# Mutating a minibinder against the TrpR-like protein YerC/YecD

The target was the bacterial TrpR-like protein YerC/YecD.

Target sequence: MAESVTEPRVGGPEDVMALCEALLTLRDGEEMRRFLRDLTTPGEMQALAERWRVARLLAEGEKSYREISADTGVSTTTVTRVARFLTQEEHQGYRLVLDRLKEQG

Starting binder, the first template: QPLSPENVRLAEANFLAAAEDESIPPYETMEIVLENHLVIRGLSPEEVEQLRRILEPLVAEVERRRAARRAAAQ

The two are predicted to dock like this:
Amino acid sequence: MAESVTEPRVGGPEDVMALCEALLTLRDGEEMRRFLRDLTTPGEMQALAERWRVARLLAEGEKSYREISADTGVSTTTVTRVARFLTQEEHQGYRLVLDRLKEQG
Amino acid sequence: QPLSPENVRLAEANFLAAAEDESIPPYETMEIVLENHLVIRGLSPEEVEQLRRILEPLVAEVERRRAARRAAAQ
């Protein structure tokens, strides 16, 4: 049985922006946790949390990639990818949030 | 002016760990590590260039090892 859809592909730029707008309605971390929990599988949530933990550890500048990998359980490939996004990618999402969190502290 | 031994040790360790991902050319791996040291650890551009000179032989060695493995797999 074929379940084909003639509509545009789901998850494109418009759907991503709609998700971003939904996130902007959330008022605190408890609301964010509830929405992310409904939106993700446990594995997806864990992967997001792991990447954020790695970004924070990299930004501290204290640990080697191997030490971060050992401490978090993520592969050195993941640590390196986060390292690339932290400093070389034009989007700069990790750095944006890290800078804002420093301003709050 | 020589780099601190700790910055040299860290850059070499990070390069070798990151180079385990063979989907990334070793030169690009070096650039990731160098940019991290520039931006995150606050090294000067001159210190980063000294690190580059230290890492380039490692890049060449990784390239040789990967080429030898490819030749052996044929």

Every structure and outcome described here was predicted, and none was measured.

## D21E and V33K

This mutant ranked far lower than the template. The binder's loop residue D21 had rested against target T77, while V33, on helix 2, had grazed target Y65. No reliable complex emerged to show what changed. A lysine charge beside the aromatic ring may have been costly, but the longer acid could also have contributed.

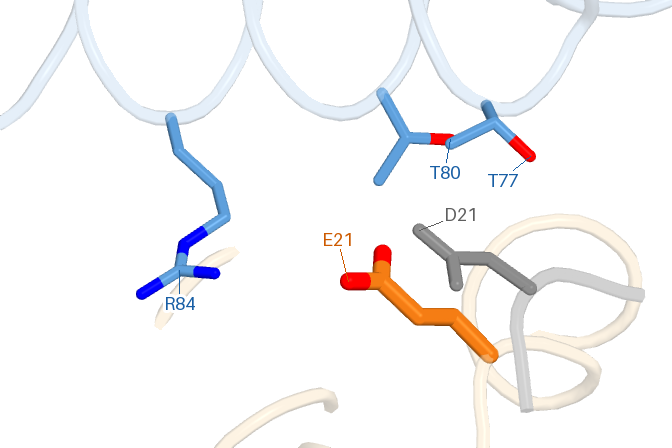
D21E near target T77, T80 and R84, with the old side chain gray, the new one orange and target residues blue. Only one of the repeated predictions is pictured each time, with dashes for its possible hydrogen bonds; a bond that most other predictions lack is treated as absent in the text.

## I32E and R41T

The ranking fell far below the template's. Binder I32 had nestled against target T80, A83 and R84, and binder R41 had hydrogen-bonded to the backbone of target G61. The mutant could not be placed with confidence. Plausibly, glutamate was too polar for its patch, or threonine too short to reach the backbone.

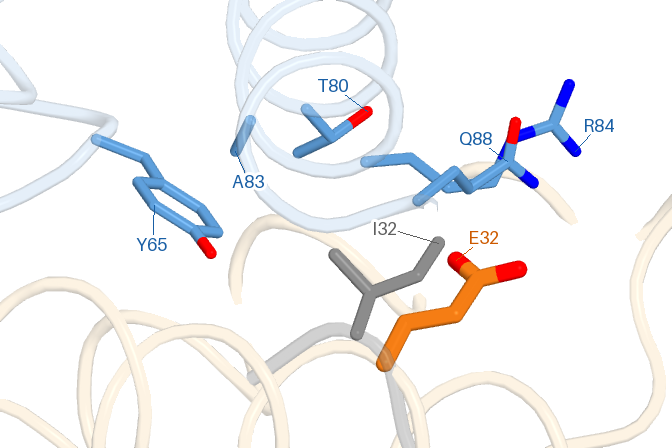
I32E among target T80, A83 and R84.

## A13M and A18M

With both methionines on helix 1, the binder ranked lower. M13 reached target S64, where alanine had made no lasting contact, and M18 still met target Y65 and T80. Binder A17 also gained contact with target Y65.

Helix 2 loosened, however: I32 left target T80, V39 left target T87, and N36 lost its hydrogen bond to the backbone of target A83. Extra bulk on one helix may have levered the other away.

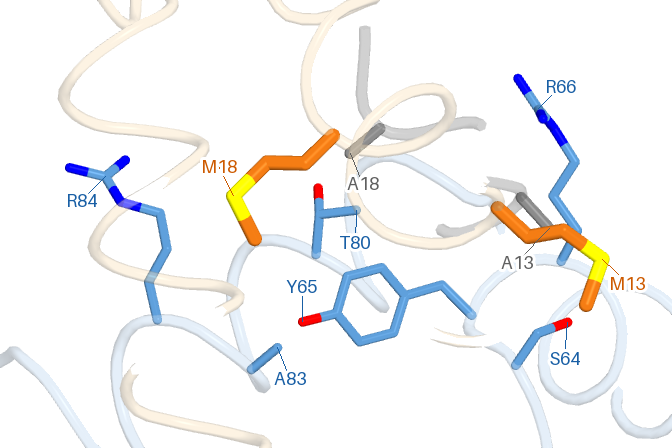
A18M and A13M with target S64, Y65, R66 and T80.

## A13F and E31D

This pair ranked lower than the template. Binder F13 made new contacts with target S64 and R66, D31 preserved the hydrogen bond from its backbone to target Q88, and binder E28 gained a salt bridge to target R84. These gains left the decline unexplained.

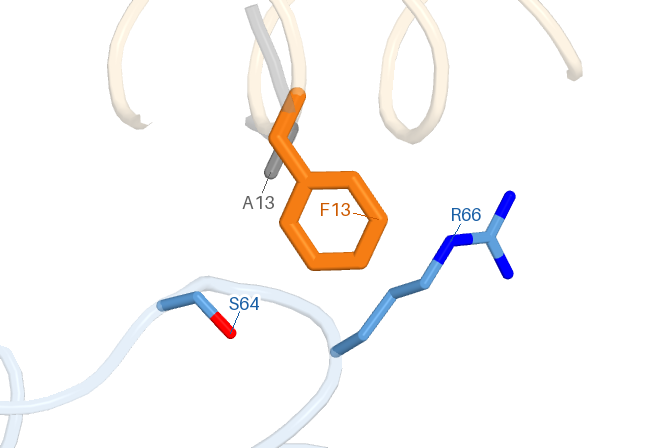
A13F beside target S64 and R66.

## L10M and P26A

The ranking hardly moved, and the template was retained. Binder L10 had touched target S64, and the flexible methionine reached target K63 as well. Binder position 26 had no persistent partner as either proline or alanine.

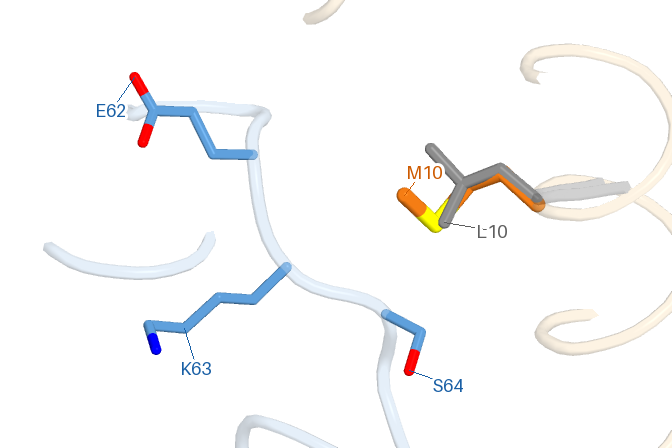
L10M near target E62, K63 and S64.

## E20A and I40D

These mutations sent the design far lower. Binder E20 had hydrogen-bonded to target T76, which alanine's side chain cannot do. Binder I40 had lain against target A59, L86 and T87, a largely nonpolar surface probably ill suited to aspartate. With no dependable model of the complex, either explanation remained possible.

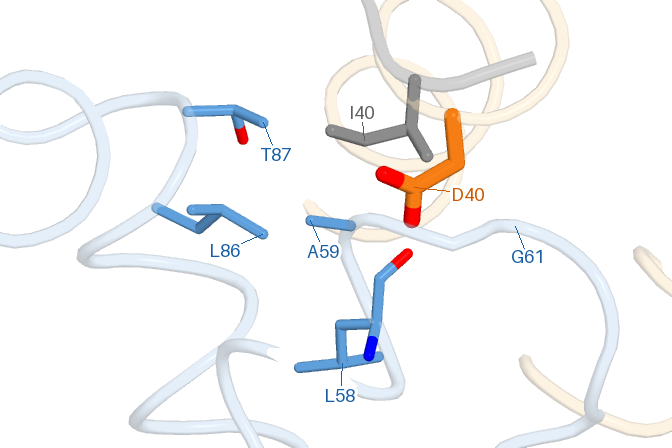
I40D overlaid on the template's pose, near target A59, L86 and T87.

## N14Y and V33I

The mutant ranked far below the template. Binder N14 had leaned on target Y65 and hydrogen-bonded to its backbone, while binder V33 had only brushed that residue. The new binding arrangement was uncertain. Tyrosine probably could not reproduce the small amide's bond, and either larger side chain might have crowded the site.

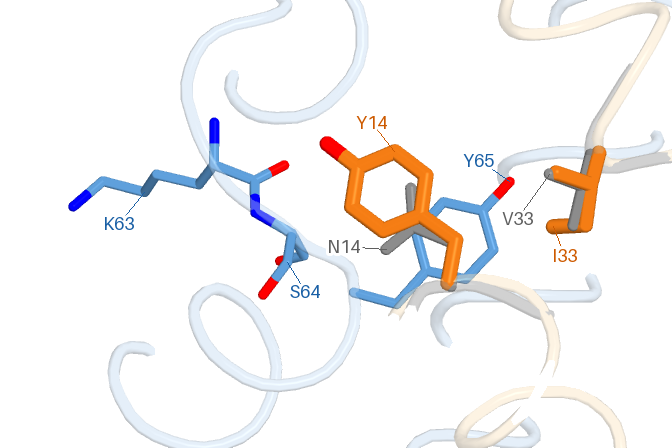
N14Y and V33I superimposed on the template's pose, beside target K63, S64 and Y65.

## I32V and I40P

A far lower ranking followed. The shorter binder V32 kept target A83 and R84 but lost T80, and binder P40 met target G61 in place of A59, L86 and T87. Between them, binder N36 lost its hydrogen bonds to target A83 and T87, and binder V39 lost its contact too. Proline lacks the backbone NH that a helix relies on, so a distorted helix 2 could account for such widespread losses.

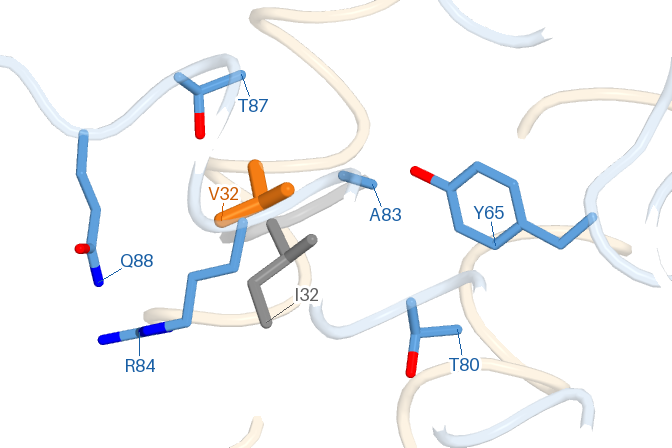
I32V with target T80, A83 and R84.

## A18N and V33Y

Together, these ranked far lower. The methyl group of binder A18 had fitted against target Y65 and T80, with binder V33 at the fringe of the same tyrosine. No trustworthy complex was obtained, so crowding by the larger replacements was only a possible cause.

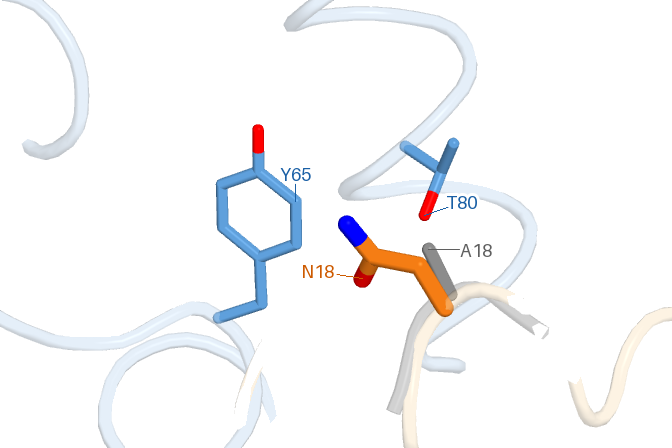
A18N placed on the template's pose, next to target Y65 and T80.

## N36D and R41A

This mutant ranked lower. Binder N36 had hydrogen-bonded to target T87 and the backbone of A83; aspartate instead touched and hydrogen-bonded to target Y65. Unlike an amide, a carboxylate cannot donate to a backbone carbonyl, which may explain the switch. R41A removed the bond to target G61. A new bond from the backbone of binder A17 to target T76 apparently did not compensate.

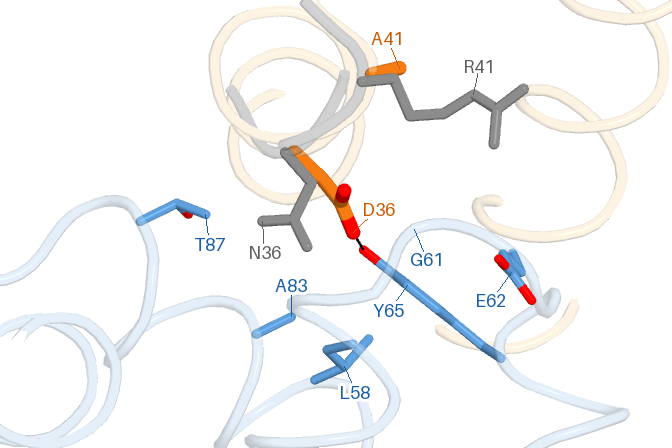
N36D and R41A with target G61, Y65, A83 and T87.

## L10Y and I24V

The design dropped far lower in rank. Binder L10 had sat against target S64, whereas tyrosine only skimmed target E62. Binder loop position 24 had no stable target contact before or after. So small a contact change did not readily explain so large a fall.

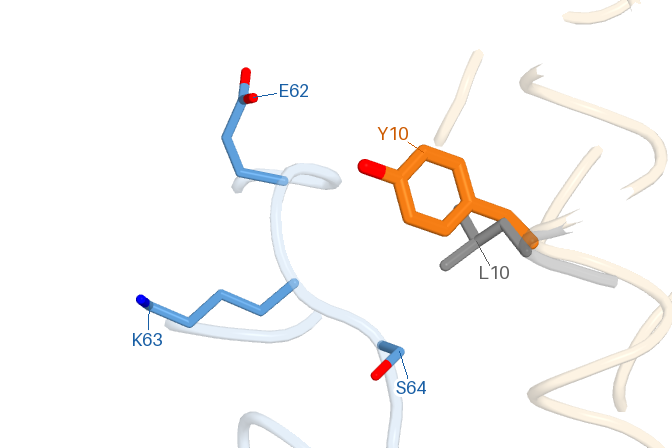
L10Y near target E62, K63 and S64.

## N7Q and E35S

This mutant ranked higher and became the template, carrying both mutations forward. Binder E35 had simply rested against target T87 and Q88. Serine stayed against Q88 and hydrogen-bonded to both the side chain and backbone of T87, suggesting that a short hydroxyl suited this close approach. Binder position 7 made no sustained contact in either form, so E35S was the likelier contributor, though it was not tested alone.

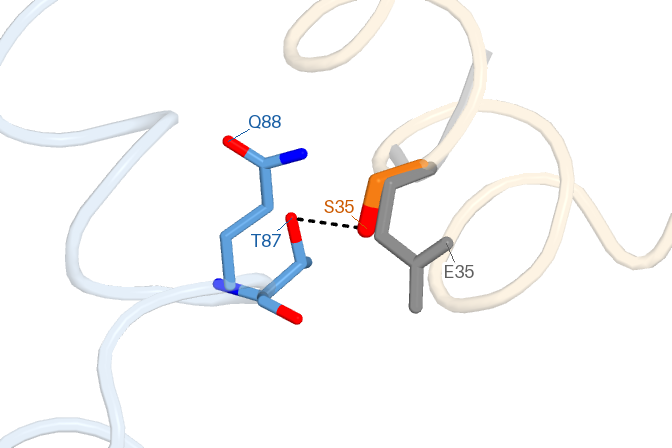
E35S beside target T87 and Q88.

## L3P and N36Y

The pair ranked higher than the new template and replaced it. Binder N36 had touched target A83 and hydrogen-bonded to its backbone, as well as to target Y65 and T87. Tyrosine bonded instead to the backbone of target L58 and lay against L58, Y65 and T87. Meanwhile, binder S35 shifted its hydrogen bonding from target T87 to Q88.

The ring may have filled the space more fully while its hydroxyl reached a more distant partner. Binder position 3 never engaged the target steadily, although an indirect effect of proline could not be excluded.

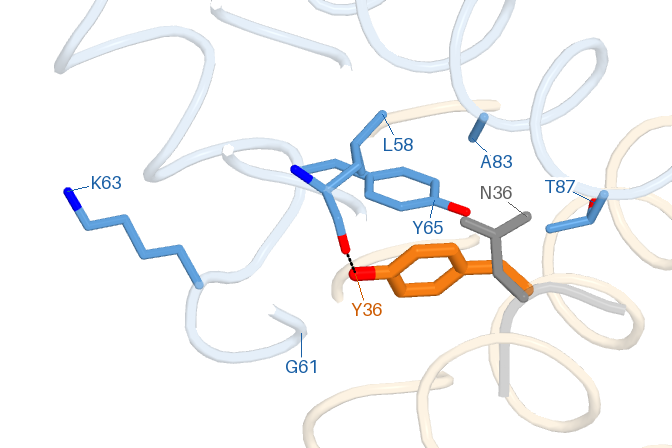
N36Y among target L58, Y65, A83 and T87.

## E28Y and I40E

Against the updated template, this ranked far lower. Binder E28 had formed a salt bridge with target R84, which tyrosine merely touched. Binder E40 kept target L86 and gained a salt bridge to R95, but gave up A59 and T87. The new ion pair probably could not repay the loss of the old one and of nonpolar packing.

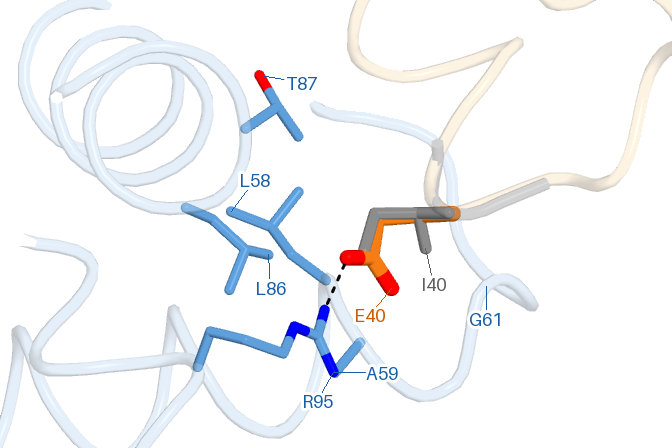
I40E with target A59, L86, T87 and R95.

## L10M and R65E

The mutant ranked about level with the template and was not adopted. Binder M10 again added target K63 to its S64 contact, with no evident benefit. Binder position 65, on helix 3, had no regular target partner with either charge.

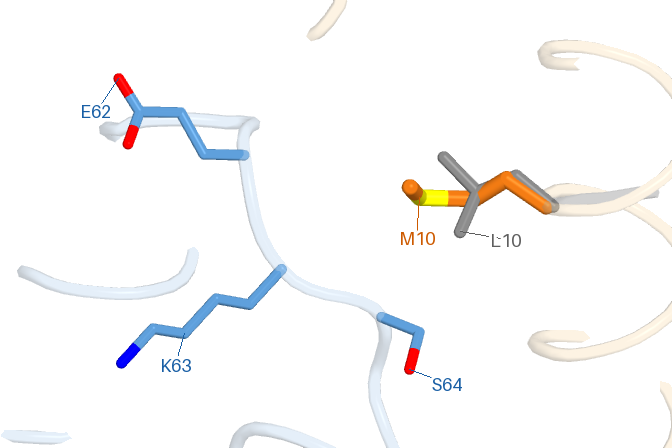
L10M alongside target E62, K63 and S64.

## E28K and Y36H

This combination ranked far lower. Binder K28 lost the salt bridge to target R84, whose like charge may have repelled it. Binder H36 kept the bond to the backbone of target L58, still touched target Y65 and T87, and hydrogen-bonded to Y65, but the smaller ring no longer pressed against L58. The backbone bond from binder A17 to target T76 also vanished. Either mutation could have driven the fall.

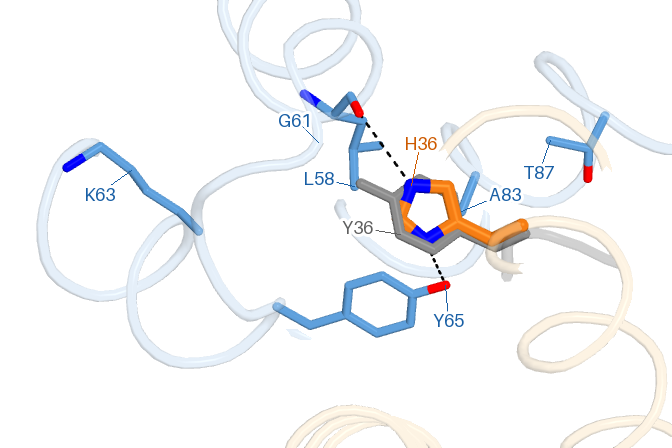
Y36H near target L58, Y65 and T87.

## D21Q and I40Y

The ranking was essentially unchanged, so the template stayed. Binder Q21 still met target T77, and binder Y40 covered target A59, L86 and T87 as isoleucine had, suggesting that this patch could accept an aromatic ring. Binder E20 lost its hydrogen bond to target T76 without a clear net cost.

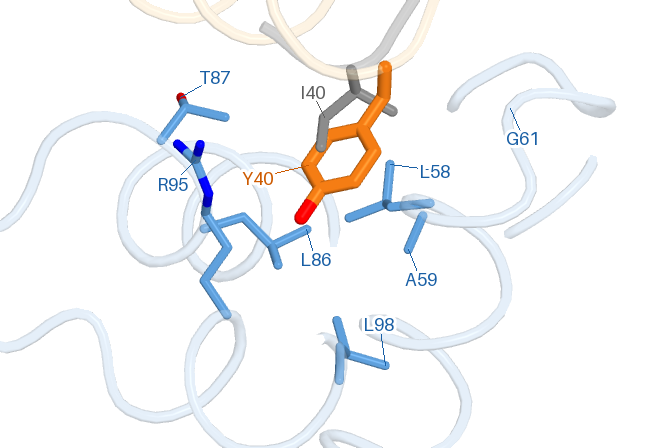
I40Y with target A59, L86 and T87.

## The resulting design

The best design carried L3P, N7Q, E35S and N36Y. It ranked far higher than the starting binder, and its interface was predicted with confidence.

Final sequence: QPPSPEQVRLAEANFLAAAEDESIPPYETMEIVLSYHLVIRGLSPEEVEQLRRILEPLVAEVERRRAARRAAAQ

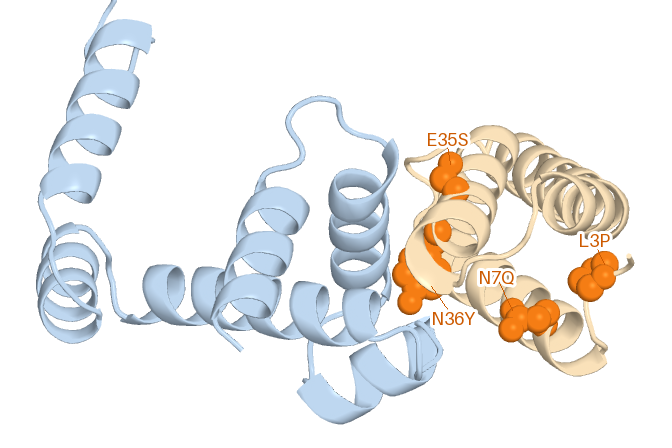
The whole final complex, with the target pale blue, the binder pale orange and side chains that differ from the start as orange spheres.

## What this target wants from a binder

On binder helix 2, the predictions favored nonpolar packing: isoleucine at 32 against target T80, A83 and R84, and isoleucine, or possibly tyrosine, at 40 against target A59, L86 and T87. Between them, they favored a small hydroxyl at 35 near target Q88 and a tyrosine at 36 reaching target L58. The best design also kept an acid at 28 opposite target R84, valine at 39 against target T87, and a long hydrogen-bond donor at 41 for target G61.

On helix 1, the favored arrangement had a small amide at 14 for the backbone of target Y65, alanines at 13 and 18, leucine or methionine at 10, and glutamate at 20 near target R66 and T76.

The predictions disfavored mutants with acids at binder positions 32, 36 or 40, proline at 40, lysine or tyrosine at 28, histidine at 36, tyrosine at 10, shorter residues at 41, or added bulk at 13, 14, 18 or 33. Because the mutations came in pairs, each single-position preference remained an inference.